# Substitutions in a minibinder against a phage N-6-adenine-methyltransferase

This site on the phage N-6-adenine-methyltransferase from Lactobacillales posed a mixed chemical problem. Nonpolar side chains along the target's N-terminal segment adjoined loops rich in serine, threonine and charged residues. A binder had to cover the former while replacing the hydrogen bonds that the latter would otherwise make with water.

Target sequence: MSLSYKAIMTSDNQDWETPQELFDNLNNEFDFELDAFASDKNAKCKHFFTERDDAFQQDWTKYKSIFINPPYTSKVQDEVLKKINDTISSNWMGVIVLLIPARTDTKRWHDYIFNKADDIRFIKGRLRFEVDGIPRGSSTFPSAVIVYDLRNKEEVAE

Starting minibinder, 94 residues: QSDEEKAVAAFEKFLDIVFAYIEENNLELDHDYKKDDLIEALEDYKEAGGDPSMDGLVRMSFRFGVDVLNQIQGITDEDKEDLKFAFLDLILNI

This is the structural model for those sequences.
């Protein structure tokens, strides 16, 4: 085994970039204005928030189409879903697309996704998240794309 | 014992440490992790073209262990780092 302690510890999670093909397919469908959890190096939209911007302090209602691939710690997943819930509960008429681990047995899935999302798309296999555009290997978890679509509620009611 | 079996055995010992830590600190874990969760992740990893050598299995298994730590509600950065070191000691000595 050629791996060293230092090599493994220094490669700790830095960036988790959405696979470009997955993003392109979703963007063809939703035409995203905002990449809510990005860096200057990996931003996939014209408008984006970096860690310095702090997405949780921003007004998401200024954007009509929002892509979200956040950090996957327990705390951040909960904070993202709460922010989404606040946004979709307002007068906002846009679309949010969330990439999140498909840990369907968790409270956050039952509180914020099941019976609240307009579409849940489970991804076959495990995504190969990218660093600097290079796939790093399969994720440690299954993934799902969650869609909250508020664009047409007023139009449909008419 | 195959390279995969060695990595899974190290992970199972790591889970014992993690569950003891959670109980001692009255914390919660989002998901009830078992060795089978790593086995499934390694199968998917290899199916996706992942490096099947011991180096590849160790890196994937360590990343899986870090993800487990990230699902502990209330874990401190210091304790997460300590548990990462504990797992490295187990898995680099297989």
């Amino acid at each position: 085994m050629s791996l060293s302690y230092k090599a493994i510890m220094t490669s700790d999670n830095q960036d988790w970039e959405t696979p470009q093909e997955l993003f392109d397919n979703l963007n063809n469908e939703f035409d995203f204005e905002l990449d809510a959890f990005a860096s200057d190096k990996n931003a996939k939209c014209k408008h984006f928030f970096t860690e310095r911007d702090d997405a949780f302090q921003q007004d998401w209602t200024k954007y009509k189409s929002i892509f979200i691939n956040p950090p996957y710690t327990s705390k951040v997943q909960d904070e993202v879903l709460k922010k989404i819930n606040d946004t979709i509960s307002s007068n906002w008429m846009g679309v949010i697309v969330l990439l999140i681990p498909a840990r369907t047995d968790t409270k956050r899935w039952h509180d914020y996704i099941f019976n609240k999302a307009d579409d849940i798309r489970f991804i076959k296999g495990r995504l190969r998240f990218e660093v600097d555009g290079i796939p790093r290997g399969s994720s440690t978890f299954p993934s799902a794309v969650i869609v909250y679509d508020l664009r047409n509620k007023e139009e449909v009611a008419e | 014992q195959s390279d995969e079996e060695k990595a899974v055995a190290a992970f199972e010992k790591f889970l014992d440490i993690v569950f003891a830590y959670i109980e001692e600190n009255n914390l919660e874990l989002d998901h009830d992790y078992k060795k089978d969760d790593l086995i499934e992740a390694l199968e998917d990893y290899k199916e996706a073209g992942g490096d099947p050598s011991m180096d590849g299995l160790v890196r994937m298994s360590f990343r899986f262990g870090v993800d487990v730590l990230n699902q502990i509600q209330g874990i401190t950065d210091e304790d997460k780092e300590d548990l990462k070191f504990a797992f490295l000691d187990l898995i680099l000595n297989i």

All structures and binding outcomes were computed, and none was tested by experiment. Each variant was made from, and compared with, the best design up to that point, called the parent.

## Variant 1: D67G

Carrying D67G, the binder was predicted to attach far less firmly. In the parent, Asp67 on helix 3 formed a salt bridge with target Arg103 and a hydrogen bond with target Thr140. Glycine can supply neither side-chain interaction and tends to loosen helices, which may explain why the variant could not be placed reliably on the target.

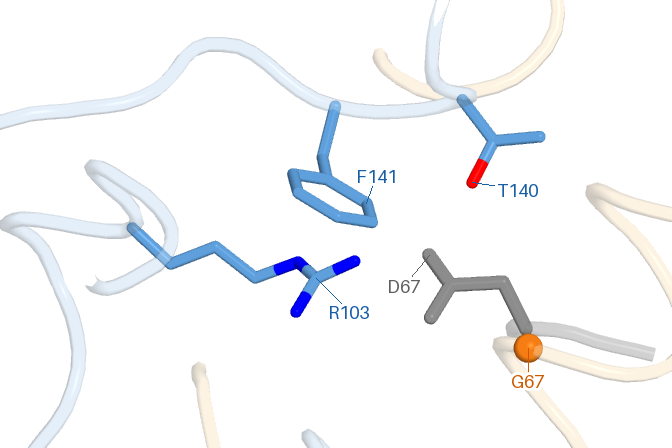
D67G overlaid on the parent's pose, with the old residue gray, the new one orange, and target Arg103, Thr140 and Phe141 blue. Dashes in these pictures mark polar contacts in a single prediction; the description keeps to bonds found in a majority of the models.

## Variant 2: E81F

In modelled binding, E81F made the design far inferior to the parent. Glu81 on binder helix 4 had only grazed target Met9, yet with phenylalanine there, no dependable binding arrangement emerged. That marginal contact did not explain so large a loss.

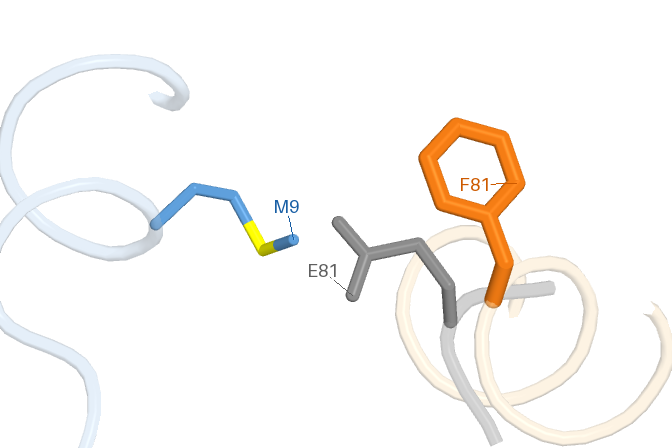
E81F overlaid on the parent's pose beside target Met9.

## Variant 3: L88V

The binder with L88V was a stronger predicted hit than the parent. On helix 4, valine lay against target Tyr5, Ile8 and Met9, as leucine had. The gains appeared on binder helix 3: Val58 reached target Ile8, while Arg59 hydrogen-bonded to target Ser11 and Arg63 rested against it. The smaller side chain may have let the binder settle closer. L88V was carried forward.

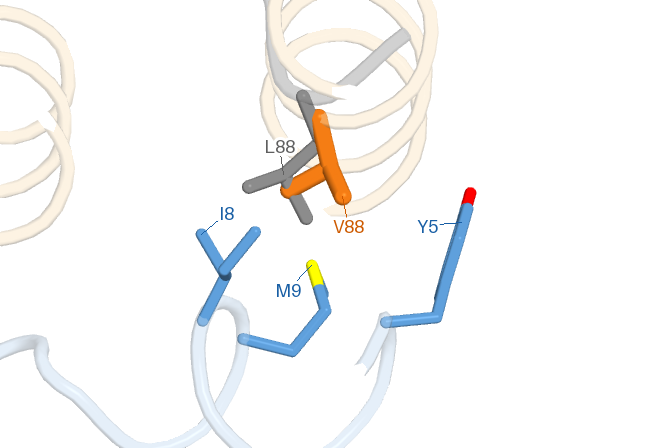
L88V with target Tyr5, Ile8 and Met9.

## Variant 4: M60Y

The M60Y variant was expected to bind more tightly than the parent. Met60 on binder helix 3 had contacted target Thr140. Tyrosine extended that contact across Ser138 and Ser139 and hydrogen-bonded to the Ser139 backbone. A flat ring with a polar tip plausibly suited this loop, outweighing losses that included binder Arg59's bond to target Ser11. M60Y joined the parent.

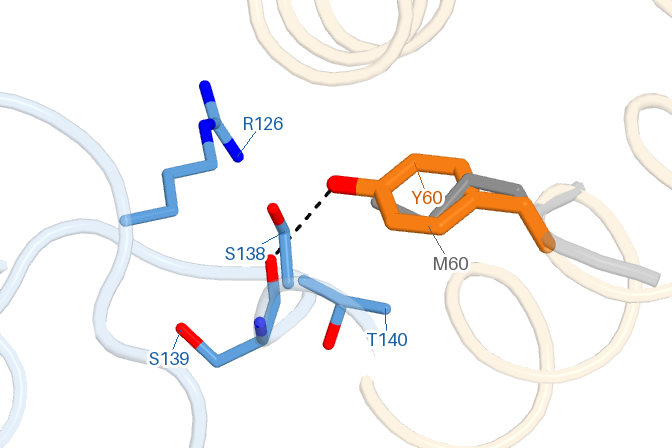
M60Y with target Arg126, Ser138, Ser139 and Thr140.

## Variant 5: Y33D

The computed effect of Y33D was to weaken binding greatly. Tyr33, in a binder loop, had hydrogen-bonded to target Arg103. Although aspartate complements arginine in charge, the variant's placement became uncertain. The shorter side chain probably could not span the same distance.

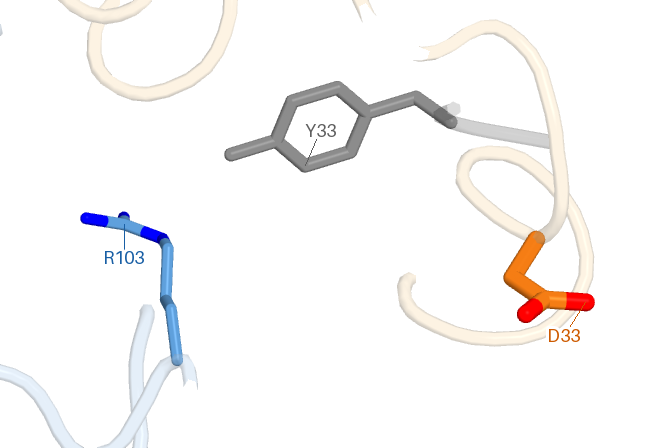
Y33D overlaid on the parent's pose near target Arg103.

## Variant 6: H31S+D55E+F64Q

With H31S+D55E+F64Q, the binder was predicted to hold the target far less firmly. In the binder loop, Ser31 kept the hydrogen bond to target Asp105 but lacked histidine's packing. On helix 3, Glu55 retained target Leu3 and lost Met1, while Gln64 still met target Thr140. Packing also thinned at target Ile8, Arg126 and Ser138. No single substitution could be assigned the loss.

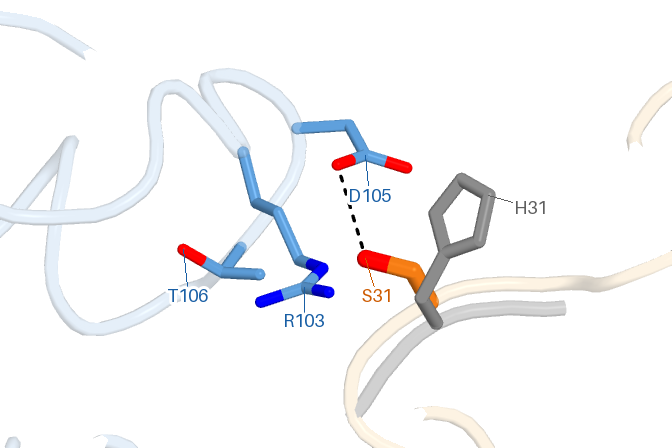
H31S with target Arg103, Asp105 and Thr106.

## Variant 7: V66I

For predicted binding, V66I left the design about on par with the parent. Val66 on binder helix 3 had rested against target Asp12, whereas isoleucine only brushed Asp12 and Gln14. Binder Phe85 also lost contact with target Met9. Extra nonpolar bulk apparently offered little beside these polar residues, and valine stayed.

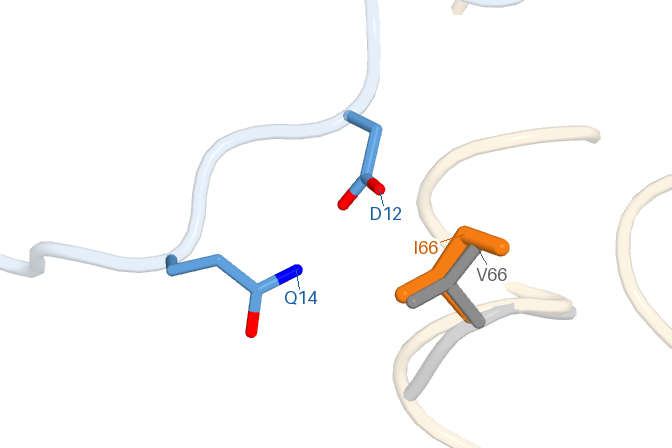
V66I with target Asp12 and Gln14.

## Variant 8: D30L+F62V+D67F

The binder with D30L+F62V+D67F was a far weaker computed hit, with no reliable position on the target. In the parent, loop residue Asp30 had bonded to target Ser74 and Arg108. On helix 3, Phe62 had covered target Ile8, Met9 and Asp12, and Asp67 had engaged target Arg103 and Thr140. The substitutions removed charge pairing and aromatic bulk together, so their effects could not be separated.

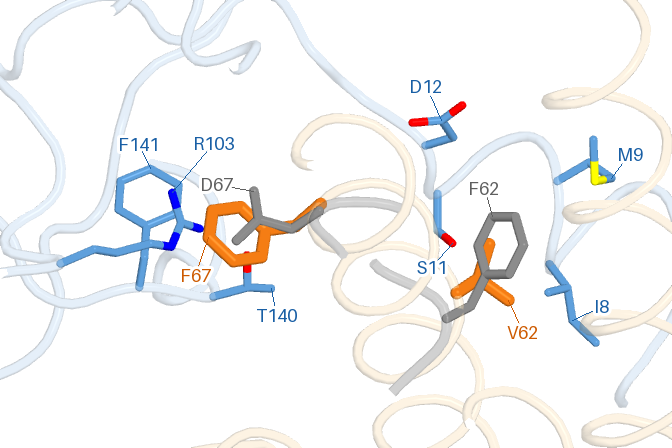
D67F and F62V overlaid on the parent's pose, with target residues including Ile8, Met9, Arg103 and Thr140.

## Variant 9: D30Q

The D30Q variant was expected to bind far less tightly than the parent. The binder's loop aspartate had hydrogen-bonded to target Ser74 and formed a salt bridge with Arg108; with glutamine, the binding mode was unresolved. Glutamine can still make hydrogen bonds, so the negative charge probably mattered, although its greater length could also have interfered.

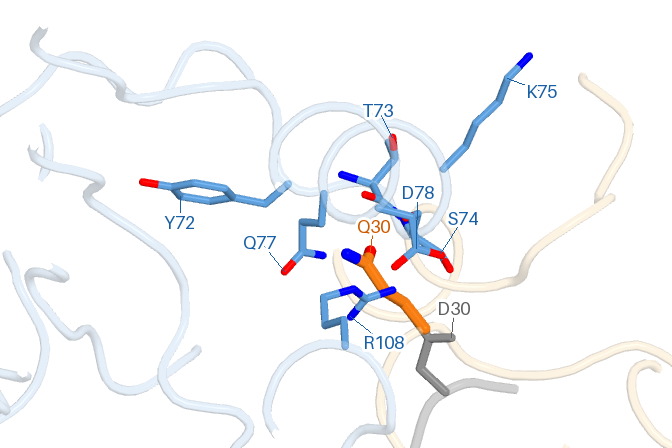
D30Q overlaid on the parent's pose, with target residues including Ser74, Gln77 and Arg108.

## Variant 10: H31Y

What H31Y did to modelled binding was weaken it sharply. Tyrosine in the binder loop still lay against target Asp105 but lost histidine's hydrogen bond. The hydrogen bonds from binder Tyr33 to target Arg103 and from binder Asp67 to target Thr140 also disappeared, suggesting that the larger ring disturbed the surrounding polar network.

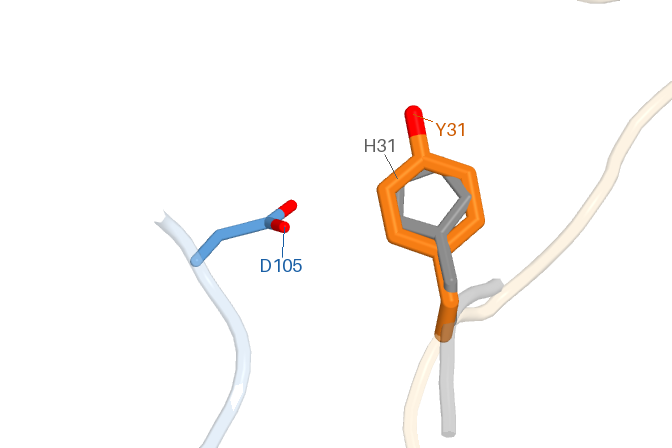
H31Y with target Asp105.

## Variant 11: R59I+E81A+I91L

Carrying R59I+E81A+I91L, the binder was predicted to attach more firmly. Arg59 on helix 3 had contacted target Ala7 and Ser11, with a hydrogen bond to the Ala7 backbone. Isoleucine instead nestled against Leu3, Ile8 and Ser11. On helix 4, Ala81 made no persistent contact, and Leu91 exchanged packing against target Ile8 for a glancing touch on Met1.

Elsewhere, binder Asp55 gained hydrogen bonds to target Ser2 and binder Val58 reached target Met1, though binder Tyr60 lost some packing. A better nonpolar fit at the target's N-terminus was a plausible cause, but no substitution was tested alone. All three were carried forward.

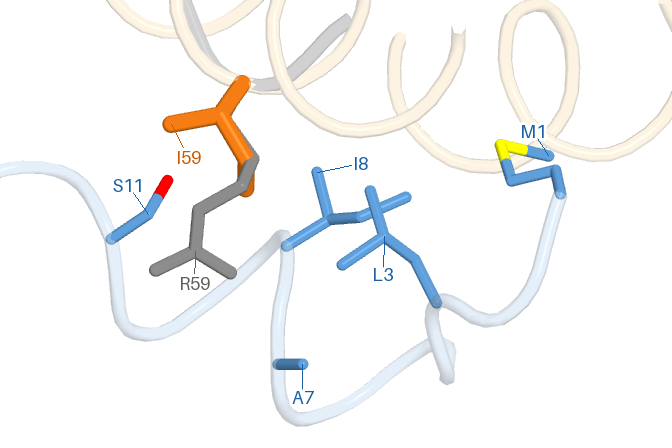
R59I with target Met1, Leu3, Ala7, Ile8 and Ser11.

## Variant 12: A41R+D55F+Y60S

In computed binding, A41R+D55F+Y60S made the design far inferior to the parent. On binder helix 2, Ala41 had skimmed target Arg126, and arginine found no lasting partner. On helix 3, Phe55 touched target Met1 and Leu3 but forfeited the hydrogen bonds to Ser2, while Ser60 lost tyrosine's hold on target Ser139 and Thr140. The salt bridge from binder Asp44 to target Arg126 also broke. Any of these changes could have contributed.

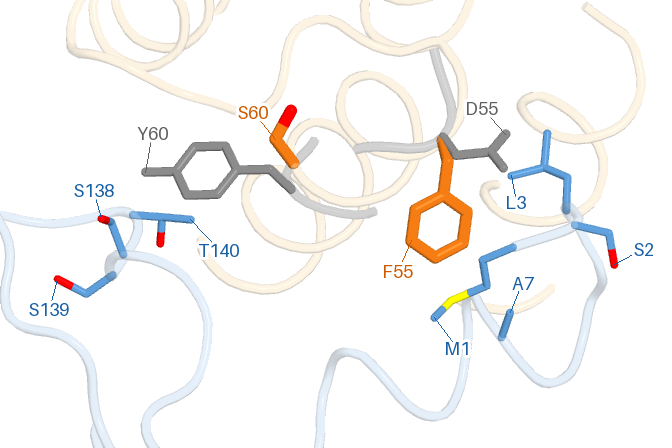
D55F and Y60S with target residues including Met1, Ser2, Leu3, Ser139 and Thr140.

## Variant 13: F64P

The binder with F64P was a far weaker predicted hit than the parent. Proline preserved the contact with target Thr140, but earlier in binder helix 3, Asp55 lost part of its grip on target Ser2 and Ile59 lost target Ser11. Proline lacks the backbone NH that helices rely on and probably distorted this one.

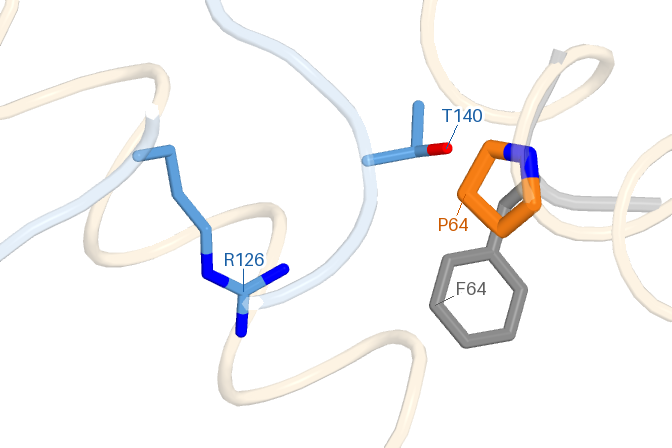
F64P with target Arg126 and Thr140.

## Variant 14: F85Y

The F85Y variant was expected to bind about as well as the parent. From binder helix 4, either ring lay against target Tyr5 and Met9, and the added hydroxyl gained no bond to the target. Phenylalanine was retained.

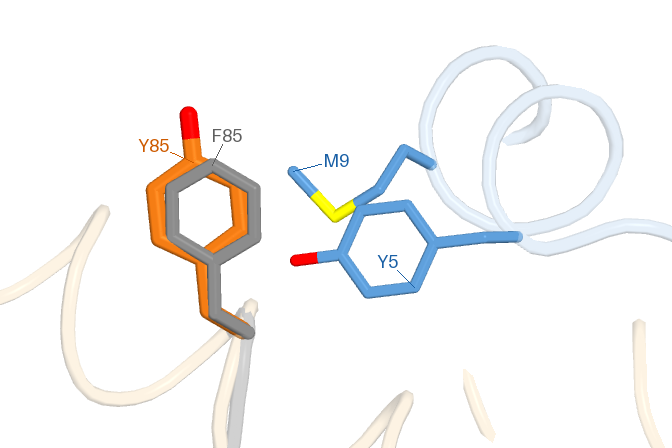
F85Y with target Tyr5 and Met9.

## Variant 15: F64H+D67W+N70I

The predicted effect of F64H+D67W+N70I was to weaken binding severely, leaving no trustworthy model of the complex. All three positions lay on binder helix 3. Phe64 had contacted target Thr140, Asp67 had paired with target Arg103, and Asn70 had touched target Thr73 while hydrogen-bonding to Gln14 and, backbone to backbone, Ser74. Losing Asp67 fitted the D67G result, but the other substitutions may have added to the damage.

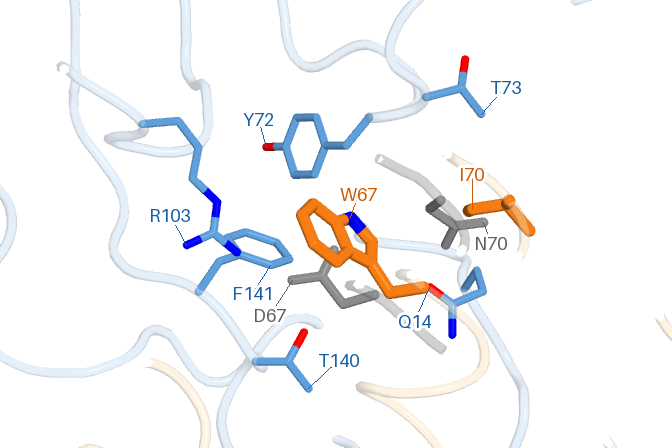
D67W and N70I overlaid on the parent's pose, with target residues including Gln14, Thr73, Arg103 and Thr140.

## The resulting design and the target's preferences

The best design overall was variant 11, which carried R59I+M60Y+E81A+L88V+I91L. Its predicted binding was far better than that of the start, and its interface was modelled with confidence.

Final sequence: QSDEEKAVAAFEKFLDIVFAYIEENNLELDHDYKKDDLIEALEDYKEAGGDPSMDGLVIYSFRFGVDVLNQIQGITDEDKADLKFAFVDLLLNI

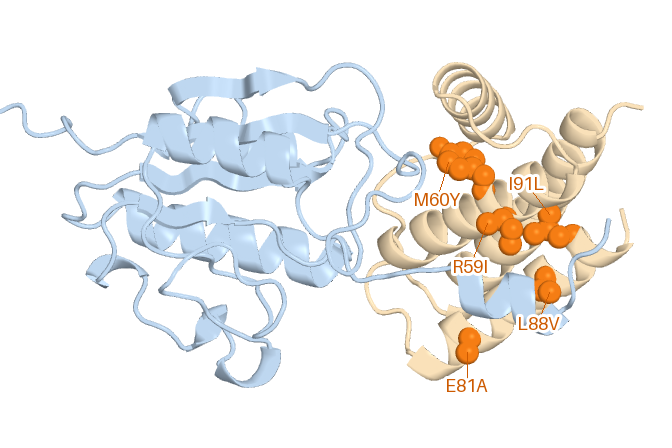
The final complex, with the target pale blue, the binder pale orange, and side chains that differ from the start as orange spheres.

Against the target's N-terminal Met1, Leu3, Tyr5, Ile8 and Met9, the predictions favored a nonpolar binder face: Val58, Ile59, Phe62 and Leu92, with valine preferred to leucine at 88 and either phenylalanine or tyrosine at 85. Binder Asp55 edged this patch by bonding to target Ser2.

Across the polar surface, they favored closely matched partners: binder Asp30 for target Ser74 and Arg108, His31 for target Asp105, Tyr33 and Asp67 for target Arg103, and Tyr60 for the backbone of target Ser139. They argued against removing the binder's negative charge at 30 or 67, and against tyrosine at 31, aspartate at 33, phenylalanine at 81 or a helix-breaking proline at 64.